Biochemist: Which surface of the target does this nanobody cover?

Structural biologist: A largely hydrophobic patch of strands, with neighbouring loops, on a bacterial DUF4926 domain-containing protein. Every structure and effect we discuss is predicted, and none is measured.

Biochemist: The target sequence is: MLELYQRVSLNRDFPEHNLKKGDIATLVDLVPHPTDGEDGYVLEVFNAIGESINVIIVPLSTVKPLKPDEILSVRSLIEVKS

The starting nanobody is: EVQLVESGGGLVQAGGSLRLFCAASGFTVSDYPMSWLRQAPGKRREWVALILPSGRIYYADSVKDRFTISRDNAKNTVSLQMNSLKPEDTAIYFCARYGFDDDAPEPIISEYWGQGTQVTVSS

Predicted complex (target, then binder):
């Protein structure tokens, strides 16, 4: 179980949110599934200069913690096709 | 079946206020994360506000302190009170529900949208 307010990475793409595997977000909340399905993590997404650009909800299994043997990199959002 | 119907849009002068309503059917609004989105002419859709089942609320920085999301569980509605309106707030506003699809091969959380209501803020 991940702790609130830690940074996490996505382990798959979310094209509906213009996000890709490996993107970083802050875990800010938890949403229970209304029935028996998988719960959701509420993620706040910041751009590279620290502006909040989205708050999204993704399944718990699509998020993993950052590890000490990982290094962050930058990708451009401008490659998204409309 | 899930349906969302937005209302309350219109023409208002800068500095004015409007209240939008989202009537939901086919589900209980307090059980799902509910949001408002907007799309200005020629722009990409942008997130505005989110209310969680817990009652916790989040706002885009551009509307923080001016807009208030709320829900009325007795009427099964979500509202957006918009104060201190600016011409930049001109857009079609959509009510959205995050969906949970348990029957898909992978767990999916998706959004359901209504038809939208037009808000026009004149300078």

Numbering runs sequentially along each chain, without an antibody scheme. The first round is F100Q in CDR3, where Phe100 rests against target His33 and Pro34. What happens?

Structural biologist: Predicted binding is about the same, so the start remains our reference, the best design so far. Gln100 only grazes target His33 and Thr35, and the binder shifts. New contacts, including a hydrogen bond from binder Arg44 to target Asn18, may offset the losses.

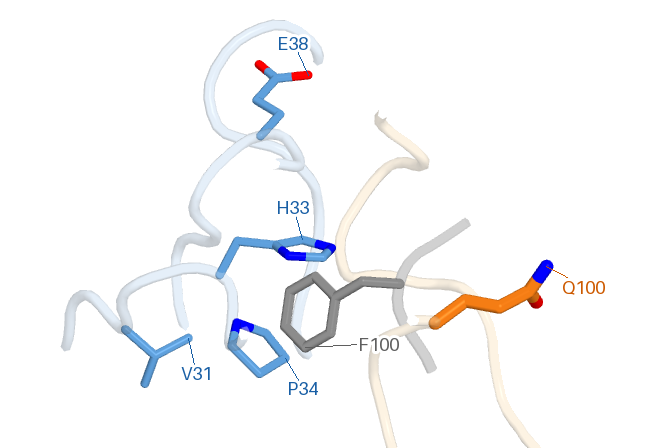
F100Q near target Val31, His33, Pro34 and Glu38, with the old side chain gray, the new one orange and target residues blue. Only one of the repeated predictions is pictured each time, with dashes for its possible hydrogen bonds; only those that persist from model to model count as bonds in the text.

Biochemist: What about L52N/D102L? In CDR2, Leu52 contacts target Asp29, Val31 and Val42; in CDR3, Asp102 hydrogen-bonds to target His33 and Thr35.

Structural biologist: The pair is predicted to be neutral and is not kept. Asn52 hydrogen-bonds to target Asp29, Leu102 meets target Glu38, and binder Phe100 gains packing, so gains and losses may cancel.

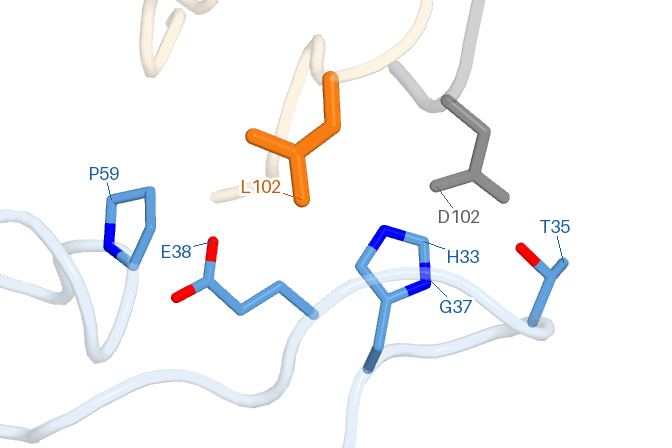
D102L with target His33, Thr35, Gly37, Glu38 and Pro59.

Biochemist: And P107A, replacing a CDR3 proline that lies against target Glu38 and Pro59?

Structural biologist: Predicted binding hardly changes, and the reference stays. Ala107 makes no lasting contact, suggesting that the proline's packing contributes little in this design.

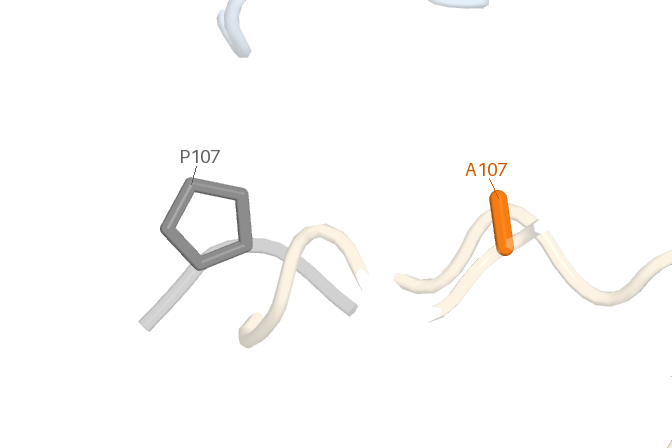
P107A, with the old binder laid onto the new pose.

Biochemist: Next is P33V/Y98F. Pro33 in CDR1 touches target Val31 and Ile57, and Tyr98 in CDR3 touches that same isoleucine.

Structural biologist: This variant is predicted to bind far worse and is dropped. It cannot be placed reliably on the target. The proline's rigid ring or the tyrosine's hydroxyl may matter, but their effects are not separated.

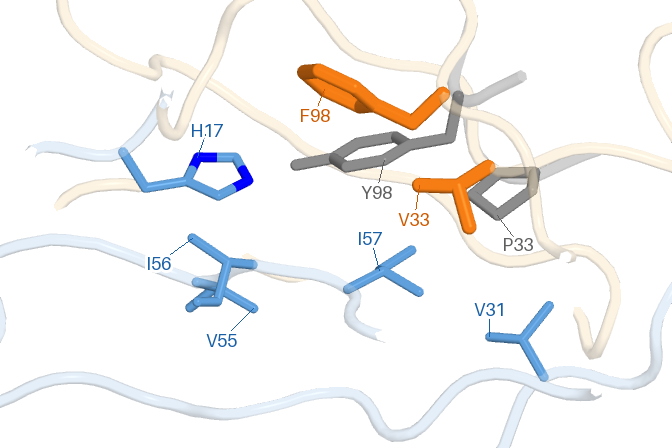
P33V/Y98F laid onto the earlier pose, with target His17, Val31, Val55, Ile56 and Ile57.

Biochemist: R56D reverses a charge in CDR2, where Arg56 packs against target Asp29 and forms a salt bridge with it. How does that fare?

Structural biologist: It is predicted to improve binding and becomes the reference. Asp56 sits close to target Asp29, and like charges should repel, so the local contact does not explain the gain. Elsewhere, binder Phe100 gains target Val31 and binder Ile108 gains target Ile57, while binder Ile109 loses its packing.

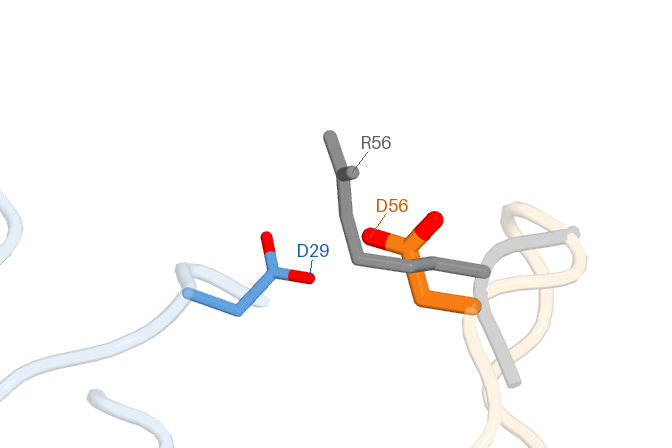
R56D beside target Asp29.

Biochemist: With Asp56 carried forward, what does Y58F do? Tyr58 in CDR2 lies against target Val28 and Val55 and hydrogen-bonds to target Asp29.

Structural biologist: Predicted binding is weaker, so tyrosine stays. Phe58 still touches both valines but lacks the hydroxyl, which suggests that the hydrogen bond matters.

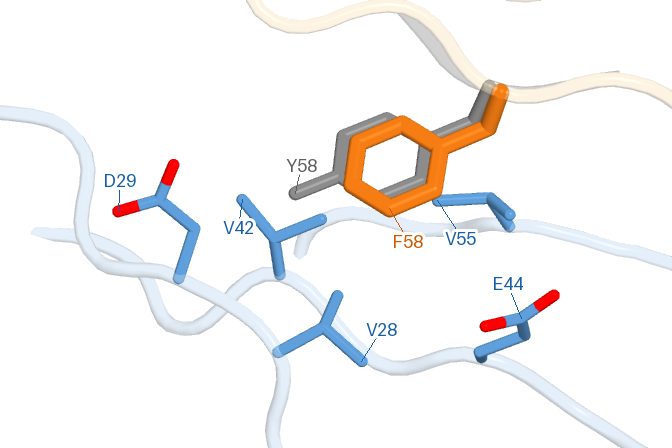
Y58F with target Val28, Asp29, Val42, Glu44 and Val55.

Biochemist: And Y58N, putting a small polar residue at that same site?

Structural biologist: That is predicted to impair binding severely, with no dependable placement. Asparagine can hydrogen-bond, but is probably too short and polar to cover the target's valines and reach its Asp29.

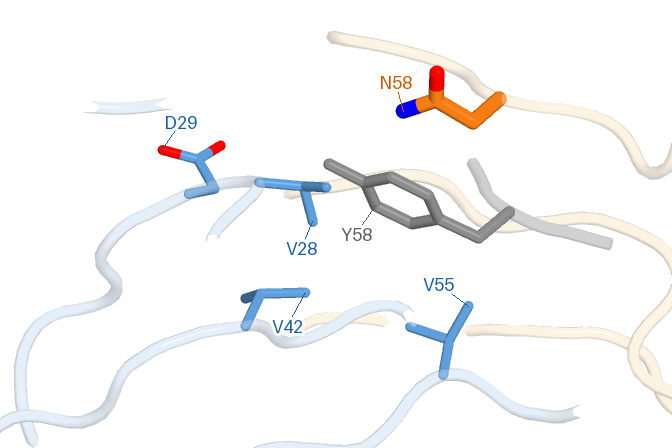
Y58N with target Val28, Asp29, Val42 and Val55.

Biochemist: How about S54K/D56Y in CDR2? Ser54 just brushes target Asp29, and Asp56 sits near it.

Structural biologist: The pair is predicted to be strongly deleterious, and the reference stands. The binding geometry is uncertain. Larger side chains might crowd this loop, though neither can be blamed alone.

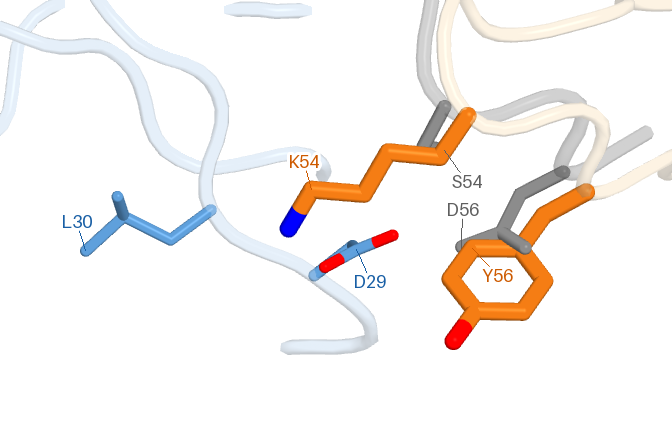
S54K/D56Y near target Asp29 and Leu30.

Biochemist: What of L52Y, at the leucine that meets target Asp29, Val31 and Val42?

Structural biologist: Predicted binding is much weaker, and no convincing complex emerges. Since the smaller asparagine is tolerated here, at least alongside D102L, tyrosine's bulk is the likely problem.

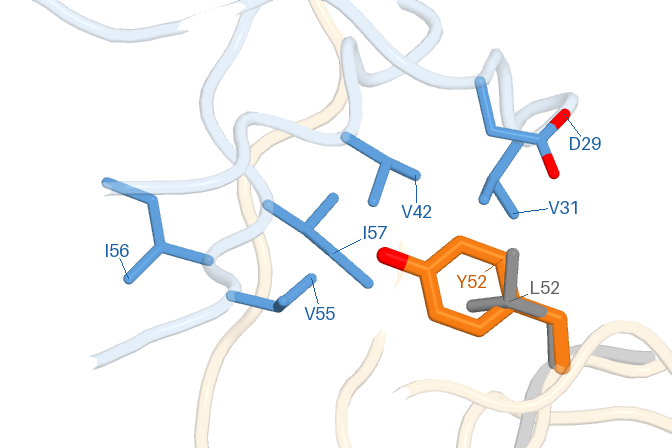
L52Y laid onto the earlier pose, with target Asp29, Val31, Val42 and Val55 through Ile57.

Biochemist: P33V/Y58L changes the proline on target Val31 and Ile57 and the tyrosine on target Val28, Asp29 and Val55. The result?

Structural biologist: It is predicted to bind far worse, and its position on the target is unresolved. Leucine lacks both ring and hydroxyl, but P33V could also contribute. Neither is kept.

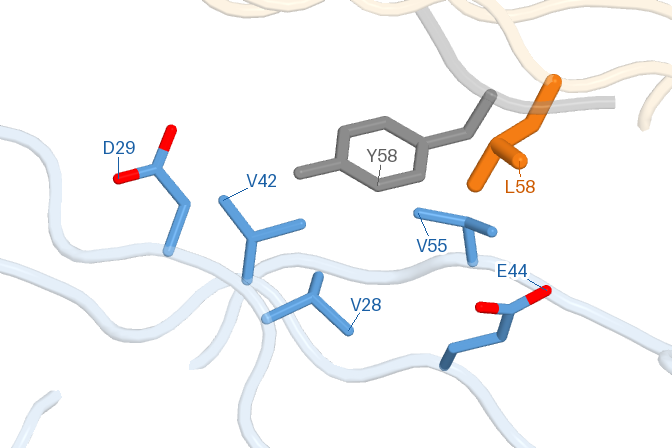
Y58L with target Val28, Asp29, Val42, Glu44 and Val55.

Biochemist: In the reference, Ile108 of CDR3 lies along target Ile57, Val58 and Pro59. What does I108V do?

Structural biologist: The replacement is predicted to be neutral and is not adopted. The shorter Val108 has no persistent target contact, so that packing seems dispensable.

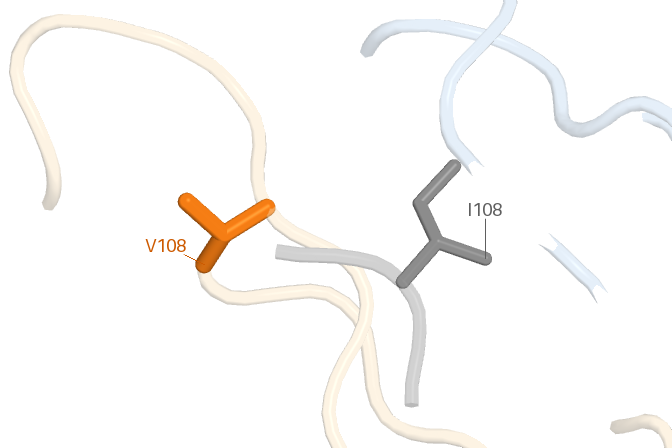
I108V, with the old binder laid onto the new pose.

Biochemist: And I108E, exchanging the same packed isoleucine for a charged residue?

Structural biologist: Predicted binding is essentially unchanged, as is the reference. Glu108 does not settle on the target and may simply face solvent, where a charge costs little.

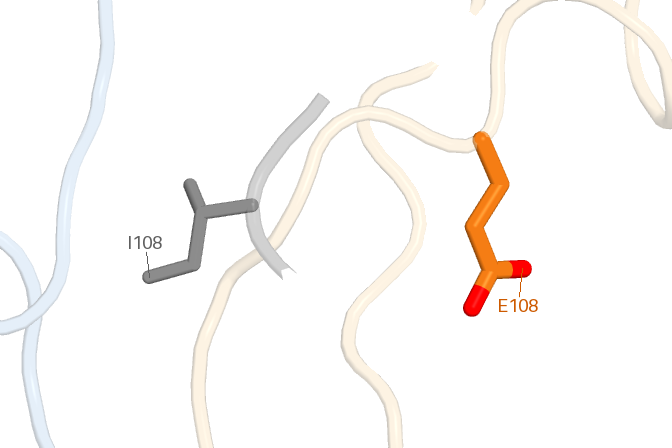
I108E, with the old binder laid onto the new pose.

Biochemist: Next is I57T/Y58F. The binder's own Ile57 has no stable target contact, while its Tyr58 engages target Val28, Asp29 and Val55.

Structural biologist: Together they are predicted to impair binding and are set aside. Thr57 also stays off the target, and Phe58 keeps the valines without the hydrogen bond. As with Y58F alone, the missing hydroxyl is the probable cause.

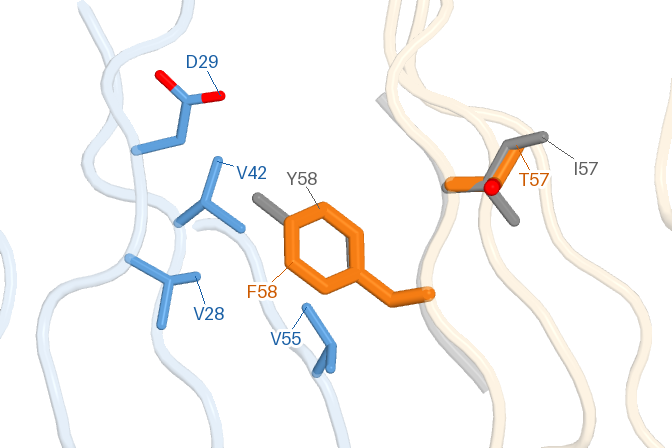
I57T/Y58F with target Val28, Asp29, Val42 and Val55.

Biochemist: What about S54L/Y58M, replacing that tyrosine along with the serine that grazes target Asp29?

Structural biologist: Predicted binding is far weaker, without a trustworthy arrangement to inspect. Flexible methionine probably substitutes poorly for the ring and hydroxyl, although Leu54 may share the responsibility.

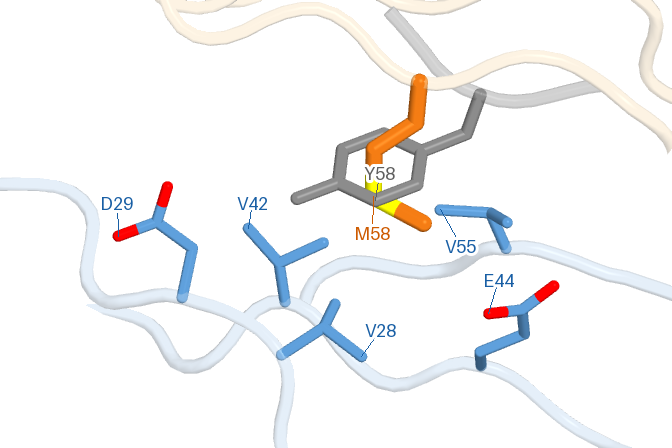
Y58M with target Val28, Asp29, Val42, Glu44 and Val55.

Biochemist: G99E/I108T falls within CDR3. Gly99 has no consistent target contact, and Ile108 touches target Ile57, Val58 and Pro59. How does this round go?

Structural biologist: The variant is predicted to bind far better and becomes the reference. Glu99 makes no lasting contact and Thr108 only skims target Arg12 and Pro59, but the pose shifts. The backbone of binder Pro107 now hydrogen-bonds to target Arg12, and binder Tyr58 adds packing against target Asp29. Binder Leu50 moves from target Val55 to Ile57, while binder Asp61 loses its hydrogen bonds to target Ser52.

The benefit may be indirect, through a reshaped CDR3. Earlier neutral results at position 108 hint at a role for Glu99, but neither replacement is isolated.

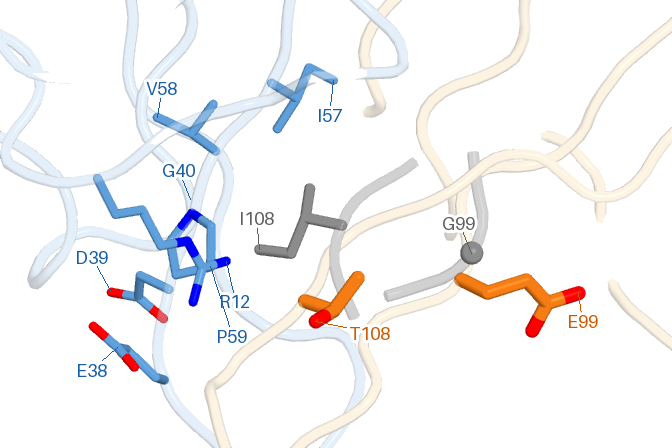
G99E/I108T with target Arg12, Glu38 through Gly40, and Ile57 through Pro59.

Biochemist: From there, what does Y58V/P107Y do? Tyr58 touches target Val28, Asp29 and Val55, hydrogen-bonding to the aspartate and the Val28 backbone. Pro107 contacts target Arg12, Glu38 and Pro59.

Structural biologist: It is predicted to be strongly deleterious and is discarded. In a shifted pose, binder Val58 retains only target Val55. Tyr107 covers target Ile57, Val58 and Pro59, which binder Ile109 gives up, and the backbone bond to target Arg12 passes to binder Pro105. Losing Tyr58 is a plausible cause given the earlier rounds, though P107Y may add to it.

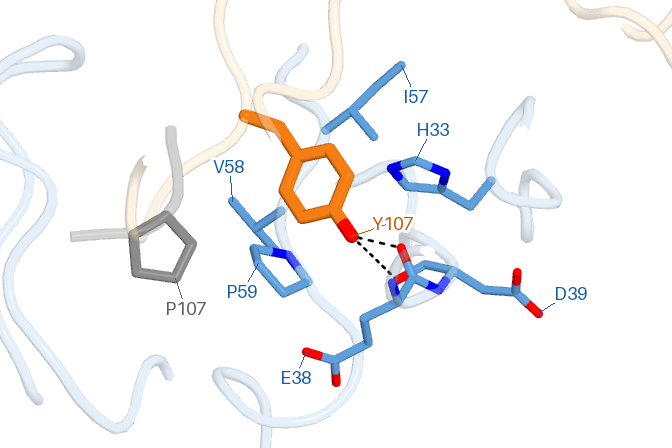
P107Y, with the old binder laid onto the new pose, near target His33, Glu38, Asp39 and Ile57 through Pro59.

Biochemist: Which design is best overall?

Structural biologist: The one carrying R56D/G99E/I108T. It is predicted to bind far better than the start, with moderate confidence in the modelled interface.

Its sequence is: EVQLVESGGGLVQAGGSLRLFCAASGFTVSDYPMSWLRQAPGKRREWVALILPSGDIYYADSVKDRFTISRDNAKNTVSLQMNSLKPEDTAIYFCARYEFDDDAPEPTISEYWGQGTQVTVSS

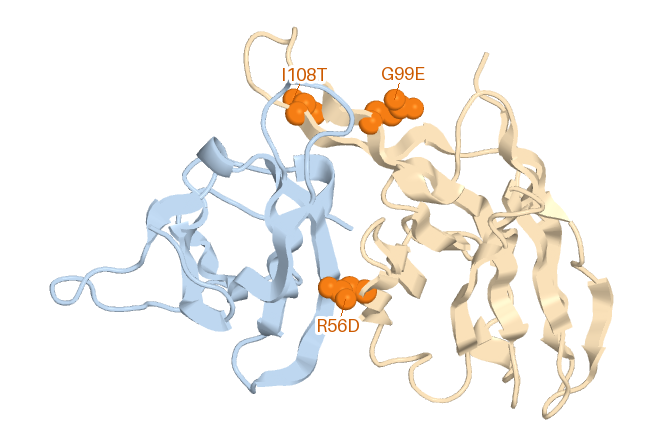
The whole final complex, with the target pale blue, the binder pale orange and the R56D/G99E/I108T side chains as orange spheres.

Biochemist: So what does this target want from a binder?

Structural biologist: The predictions most clearly favor tyrosine at binder position 58, with a ring for target Val28 and Val55 and a hydroxyl for target Asp29. Around it, binder Pro33, Trp47, Leu50, Leu52, Tyr98 and Ile109 cover the target's hydrophobic strands, and binder Tyr32 and Phe100 meet the loop around target Pro34, though several of these go unvaried. At the edge, target Arg12 forms a salt bridge with binder Glu106 and a hydrogen bond with the backbone of binder Pro107.

Within the binder, the predictions also favor Asp56 over arginine, for unclear reasons, and Glu99 with Thr108 as a pair. Positions 100, 107 and 108 tolerate the single replacements tried. The predictions argue against replacing Tyr58, putting a bulky ring at position 52, or introducing P33V/Y98F or S54K/D56Y.